Engineer: The target is the HTH hxlR-type domain-containing protein from Mammaliicoccus: MTSINEVKIEQNINHLIQNYGIQLLNYMSDCERDEKALLSVFDKVDDQIIKASLELLKQNNLINIRTEEIMPPNIYYHLTKDGELILQMIYKFESLNFE

The starting minibinder is: QPPSAPRIRAFRRMIANLKRSIRKSLADAGDGGGPGPPPIIEALREQARAAMSELLRRFLSQRGASPDLLLYAADALVDALRRALRRVRRRRR

Backbone model:
């Protein structure tokens, strides 16, 4: 019998692959990124989809936020150590040439 | 921190299972040389995606993967897939 945790994990994997999770991790690979710049890079995708993917990455401890206390607040995203690990793993598989 | 012996055994078993799946795909492609589509290359692409998804699943489920074991498993599986790709390409030349 499939547990609730297993269903959530499978949904999280599908979301990461189908809803730009990998691309978001890659965009953060070398430095933190402010939210406005991040949304402008993904401007052909609905902001709500990108924000939902960011929230999922944060909930799984792959990214974290830093908030500047100004008006209005700026939000910055950066990879956690786990996020860096997952990105390293992804790069290994992307090294394969299927052409 | 070094991983525990049960965690090492679990990862070795997962790697062996995925390598067995790769070997089965190679054998099926050689046996199913009839007309039609997808080339063995696409089967290997699907195996790579499945392997990556399995590693993600284990990481997200917190099934005791240490960073070293996760990356070791990725290296082992990528190496196996790269060897399979080279083998297929030599046969097609």
């Amino acid at each position: 019998m499939t547990s609730i945790n297993e269903v959530k994990i499978e949904q999280n994997i599908n979301h990461l692959i189908q809803n730009y999770g990998i691309q978001l991790l890659n965009y953060m690979s070398d430095c933190e990124r402010d939210e406005k710049a991040l949304l402008s890079v993904f401007d052909k995708v609905d902001d709500q989809i990108i924000k939902a993917s960011l929230e999922l990455l944060k909930q799984n401890n792959l990214i974290n936020i830093r908030t500047e206390e100004i008006m209005p607040p700026n939000i910055y995203y950066h990879l956690t150590k786990d996020g860096e690990l997952i990105l390293q793993m992804i790069y290994k598989f992307e090294s394969l040439n299927f052409e | 921190q070094p991983p525990s012996a049960p965690r090492i055994r679990a990862f070795r078993r997962m790697i062996a299972n995925l390598k067995r799946s790769i070997r089965k795909s190679l054998a099926d492609a050689g046996d199913g040389g009839g007309p039609g589509p997808p080339p063995i290359i696409e089967a290997l692409r699907e195996q790579a995606r499945a392997a990556m998804s399995e590693l993600l699943r284990r990481f997200l489920s917190q099934r005791g993967a240490s960073p070293d074991l996760l990356l070791y498993a990725a290296d082992a599986l990528v190496d196996a897939l790269r060897r399979a790709l080279r083998r297929v390409r030599r046969r097609r030349r």

Analyst: All structures and binding outcomes here are computed predictions, not measurements.

Engineer: What does Leu81Arg do, where the binder's third helix rests against target Leu96?

Analyst: It is predicted to impair binding severely, so the starting design remains the current lead. The binder can no longer be placed with confidence. A charged side chain probably fits poorly against this nonpolar patch.

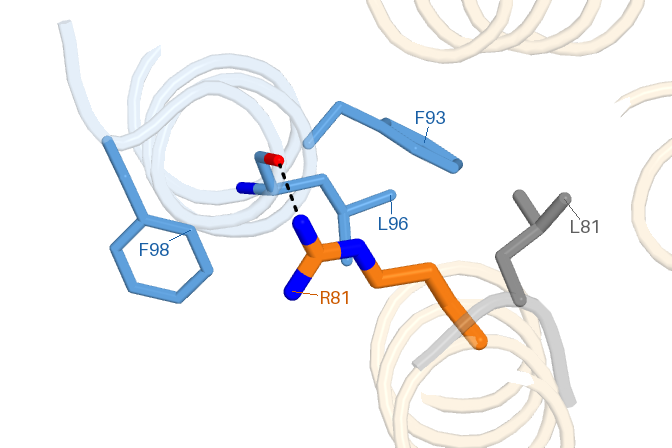
Leu81Arg near target Phe93, Leu96 and Phe98, with the old side chain gray, the new one orange and target residues blue. Each close-up shows one of several predicted models, with close polar atoms joined by dashes; some don't hold up in repeat predictions, and the text doesn't count them.

Engineer: In the binder's second helix, Leu60 touches target Asn60. What about Leu60Val?

Analyst: Predicted affinity is about level, and leucine stays. Valine still reaches Asn60, which may explain why a shorter side chain is tolerated.

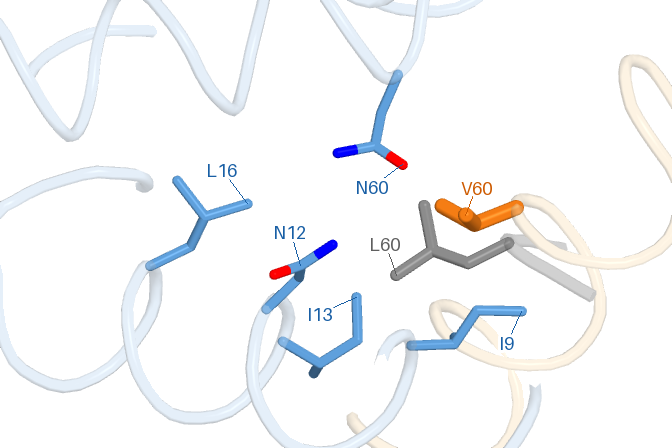
Leu60Val beside target Ile9, Ile13 and Asn60.

Engineer: Binder Met52, on the same helix, lies against target Ile90 and Phe93. How does Met52Phe fare?

Analyst: The modelled interaction hardly changes, so it isn't adopted. The ring keeps both partners and adds target Met89, but binder Leu56 and Leu71 lose Met89, possibly an even trade.

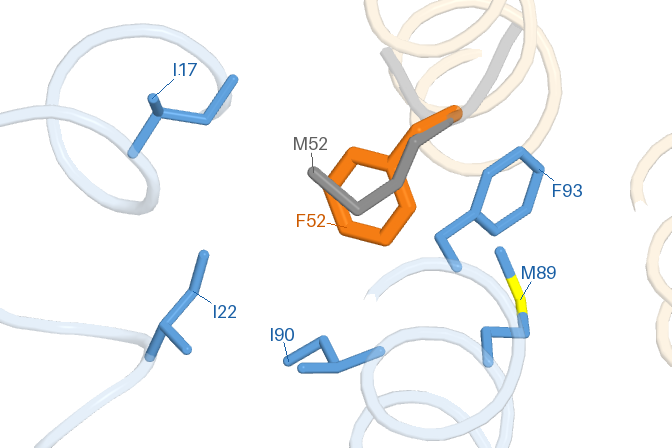
Met52Phe among target Met89, Ile90 and Phe93.

Engineer: And Leu71Met, where the third helix meets target Leu85, Gln88, Met89 and Lys92?

Analyst: Binding is expected to be much the same, and the current lead stands. Methionine, flexible and similarly nonpolar, covers the same residues.

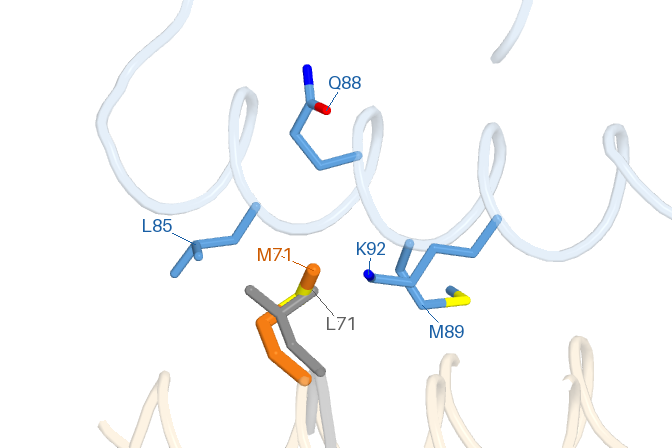
Leu71Met with target Leu85, Gln88, Met89 and Lys92.

Engineer: Consider Ile41Leu/Arg57Ala/Ala74Leu. On the binder's second helix, Ile41 touches target Phe98 and Arg57 touches target Ile13. On its third, Ala74 grazes target Met89, Lys92 and Phe93.

Analyst: That is a large predicted loss, and the set is dropped. Binder Leu41 and Ala57 only brush the target. Leu74 presses against the residues alanine grazed, while nearby binder Leu71 and Asp75 lose packing. Crowding at position 74 is plausible, but no single replacement can be blamed.

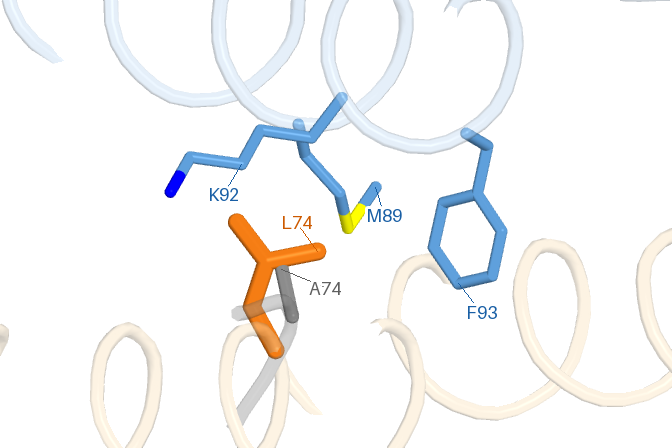
Ala74Leu facing target Met89, Lys92 and Phe93.

Engineer: The binder's own Leu85, in the third helix, sits against target Phe98. What comes of Leu85Ile?

Analyst: Predicted binding holds steady, so leucine remains. Isoleucine also meets Phe98, suggesting that either branching pattern fits.

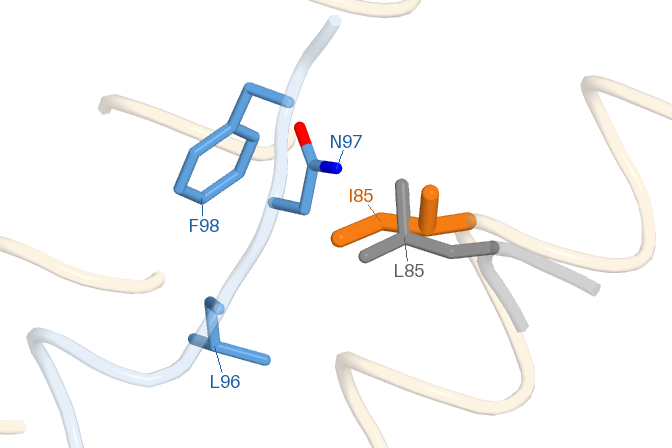
Binder Leu85Ile near target Leu96, Asn97 and Phe98.

Engineer: How about Leu56Thr, where the second helix contacts target Ile86 and Met89?

Analyst: It is expected to be a comparable binder and isn't carried forward. Threonine keeps target Ile86 and exchanges Met89 for Ile13. New packing elsewhere, on target Leu62 and Leu96, may offset its smaller size.

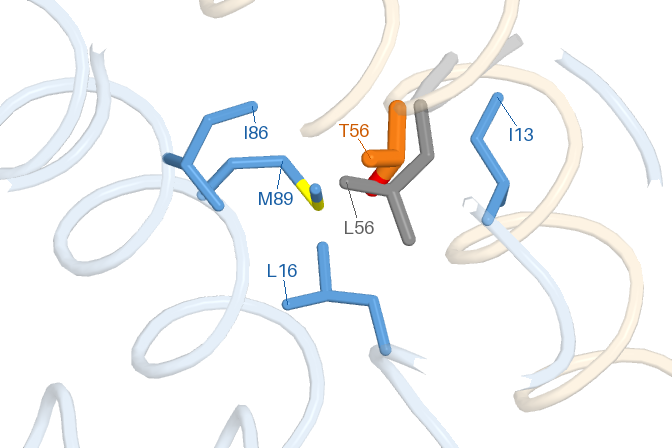
Leu56Thr among target Ile13, Ile86 and Met89.

Engineer: Binder Leu44, in the second helix, only skims target Phe98. What happens with Leu44Phe?

Analyst: There is no clear predicted gain or loss, so the current lead is unchanged. The ring reaches target Leu96 and Phe98, but binder Ala48 loses Phe98 and binder Arg89 loses its hydrogen bond to target Asn97. The extra bulk seems mostly to redistribute contact.

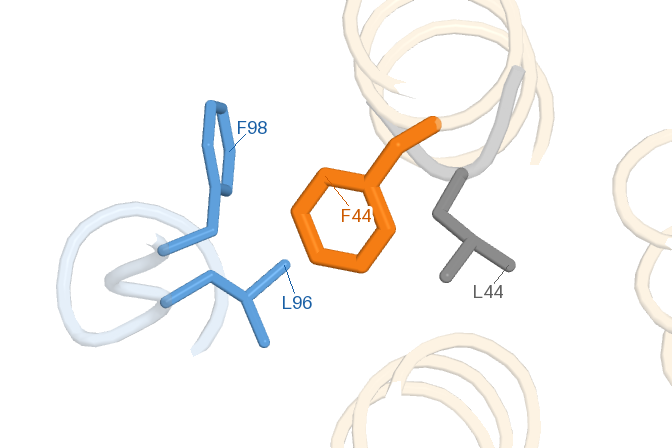
Leu44Phe beside target Leu96 and Phe98.

Engineer: Take Met52Ile/Ser61Asp/Ala74Phe. Binder Met52 lies on target Ile90 and Phe93, Ser61 on the same helix grazes target Ile9, and Ala74 brushes target Met89, Lys92 and Phe93.

Analyst: Predicted affinity falls sharply, and the design is set aside. No reliable bound arrangement emerges, so there are no new contacts to read. Bulk at position 74 is again a suspect, though branching at 52 or charge at 61 could also matter.

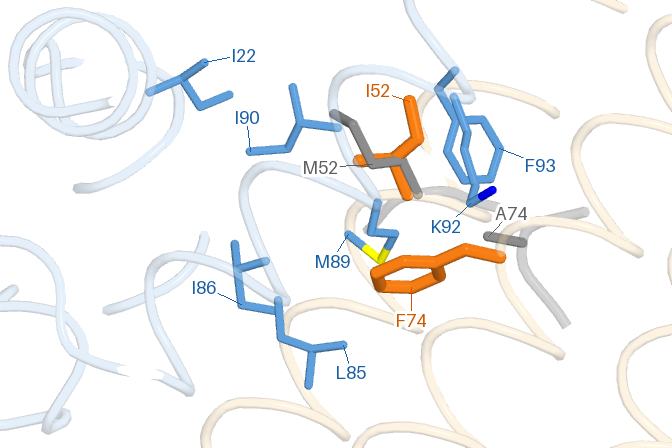
Met52Ile/Ala74Phe laid onto the current lead's pose, near target Met89, Ile90, Lys92 and Phe93.

Engineer: Binder Arg89, in the third helix, hydrogen-bonds to the backbone of target Asn97 and Glu99. What does Arg89Ser do?

Analyst: Modelled binding is about as strong as before, and arginine stays. Serine makes no lasting contact, so those bonds appear to add little, perhaps because water competes for them at the target's chain end.

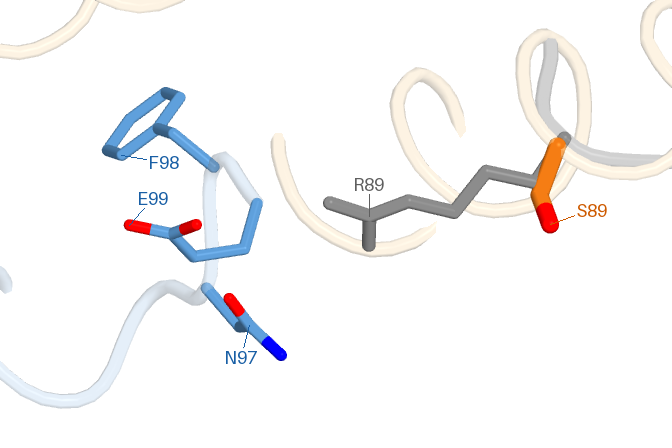
Arg89Ser near target Asn97, Phe98 and Glu99.

Engineer: What about Glu54Arg/Arg57Ala/Ser61Ala, along the second helix? Binder Glu54 has no stable partner, Arg57 touches target Ile13, and Ser61 grazes target Ile9.

Analyst: It is predicted to improve binding and becomes the current lead. Arg54 forms a salt bridge with target Glu10, Ala57 fits against target Ile9 and Glu10, and Ala61 meets target Glu6. Binder Ser53 also gains a hydrogen bond to target Asn14. Complementary charge and small side chains probably let this acidic target helix settle closer, though the credit belongs to the set.

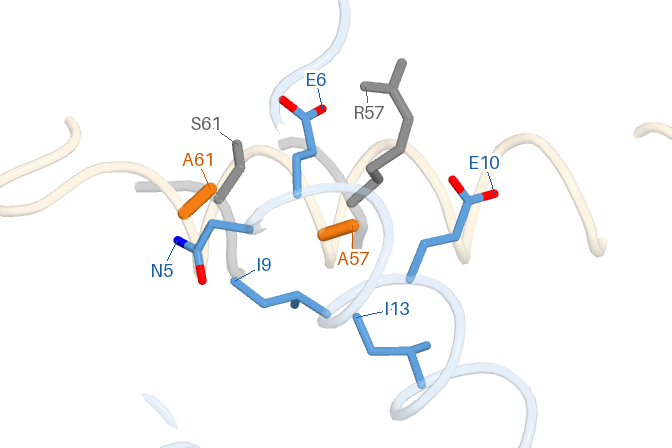
Arg57Ala/Ser61Ala facing target Glu6, Ile9, Glu10 and Ile13.

Engineer: Binder Met52 now touches target Ile17, Ile90 and Phe93. How does Met52Phe fare in this setting?

Analyst: Predicted affinity again scarcely moves, and methionine is retained. Phenylalanine keeps those partners and adds target Met89. The pocket apparently accepts a ring but is adequately filled already.

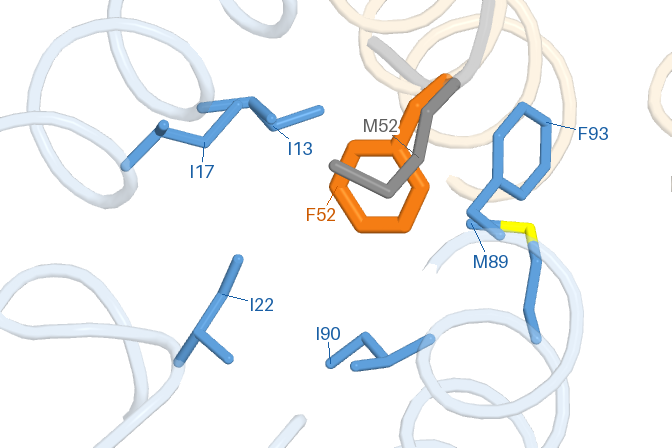
Met52Phe with target Ile17, Met89, Ile90 and Phe93.

Engineer: And Leu70Pro, where the early part of the third helix leans on target Met89?

Analyst: The modelled interaction gets stronger, making this the current lead. Proline itself hardly reaches Met89. However, binder Leu56 gains target Ile90, binder Phe59 gains Met89, and Arg63 in the binder's loop hydrogen-bonds to the backbone of target Asn60. Proline restricts the backbone and is often tolerated near a helix's start, so it may act indirectly by positioning the loop and neighboring helix.

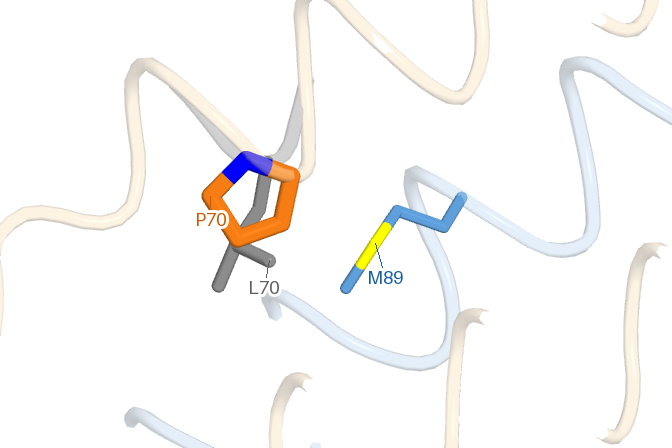
Leu70Pro beside target Met89.

Engineer: Consider Arg45Glu/Ala61Asn/Pro70Tyr. Binder Arg45, in the second helix, rests on target Phe98, Ala61 meets target Glu6, and Pro70 skims target Met89.

Analyst: This is expected to be a weaker binder and isn't kept. Glu45 still touches Phe98, Asn61 hydrogen-bonds to target Ser3 and Asn5, and Tyr70 lies against Met89. Yet binder Arg63 loses both its bond to target Asn60 and a salt bridge with target Asp82. Losing that anchor may outweigh the additions, but the responsible replacement isn't isolated.

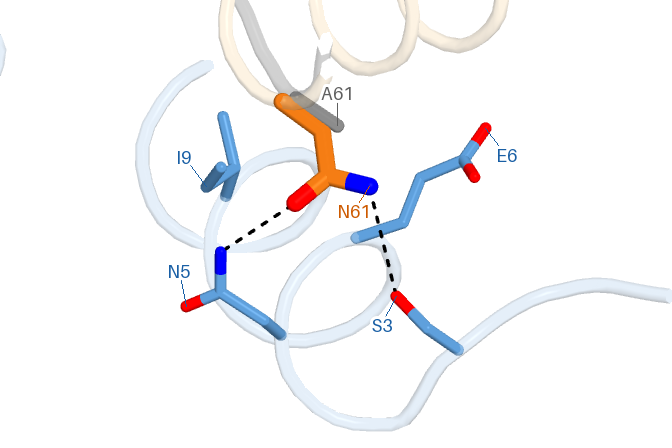
Ala61Asn near target Ser3, Asn5, Glu6 and Ile9.

Engineer: Binder Phe59, in the second helix, contacts target Asp82, Leu85, Ile86 and Met89. What comes of Phe59Tyr?

Analyst: Predicted affinity falls, so phenylalanine stays. Tyrosine hydrogen-bonds to Asp82 but loses Ile86. Accommodating the hydroxyl likely draws the ring away from nonpolar packing worth more than the new bond.

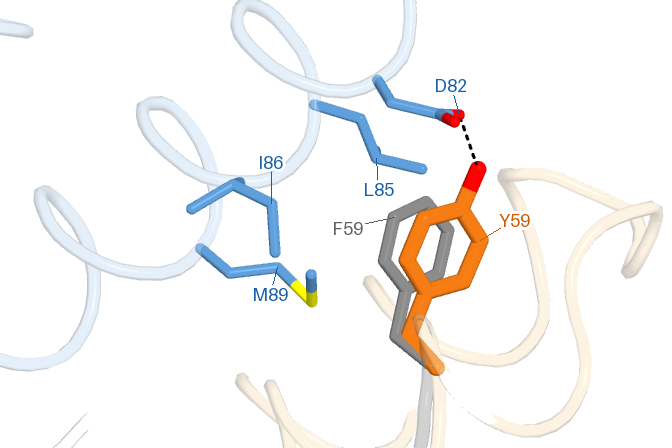
Phe59Tyr among target Asp82, Leu85, Ile86 and Met89.

Engineer: Binder Leu56 now sits among target Ile13, Ile86, Met89 and Ile90. What about Leu56Phe?

Analyst: The predicted effect is neutral, and leucine is kept. The ring meets the same residues. Binder Leu71 and Ala74 gain target Met89, while Met52 loses target Ile90 and Leu60 loses target Ile86, shifts that may cancel out.

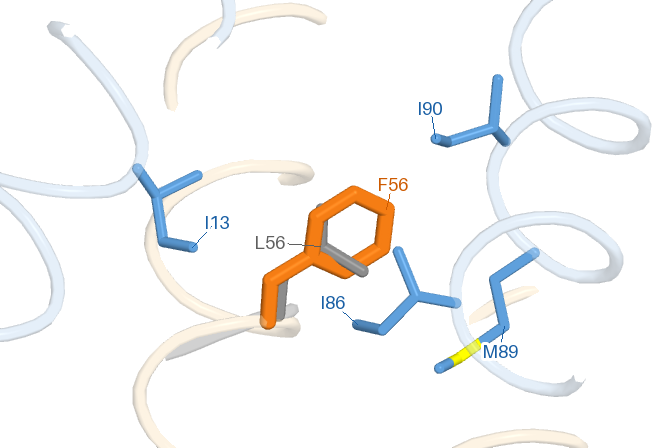
Leu56Phe with target Ile13, Ile86, Met89 and Ile90.

Engineer: Which design is best overall?

Analyst: The one carrying Glu54Arg/Arg57Ala/Ser61Ala/Leu70Pro, which is expected to be a much stronger binder than the start and has a confidently modelled interface: QPPSAPRIRAFRRMIANLKRSIRKSLADAGDGGGPGPPPIIEALREQARAAMSRLLARFLAQRGASPDLPLYAADALVDALRRALRRVRRRRR

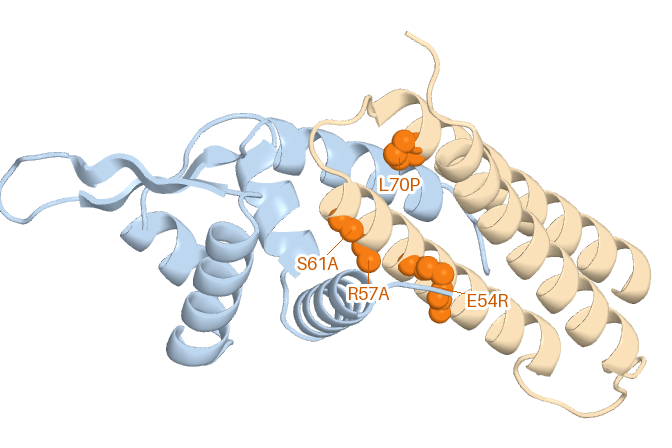
The whole complex, with the target pale blue, the binder pale orange and the side chains of Glu54Arg/Arg57Ala/Ser61Ala/Leu70Pro as orange spheres.

Engineer: So what does this target want from a binder?

Analyst: The predictions favor a nonpolar core, with binder Met52, Leu55, Leu56 and Phe59 covering target Ile86, Met89, Ile90 and Phe93. Beside it, binder Val78 and Leu81 meet target Leu96, and binder Ile41, Ala48 and Leu85 gather around target Phe98. Position 59 prefers phenylalanine to tyrosine. Binder positions 52, 56, 60, 71 and 85 tolerate some variation, but larger rings at 44, 52 or 56 bring no predicted gain.

At the edges, they favor Arg54 opposite target Glu10 together with small alanines at 57 and 61. They also favor proline at 70, accompanied by binder Arg63 reaching target Asn60 and Asp82. Binder Asp75 pairs with target Lys92, although no replacement tests it, while the hydrogen bonds from binder Arg89 look dispensable.

They argue against arginine at binder position 81 and a hydroxyl on the ring at 59. Bulk at 74 and changes that detach Arg63 also look risky, though that evidence comes only from combined replacements.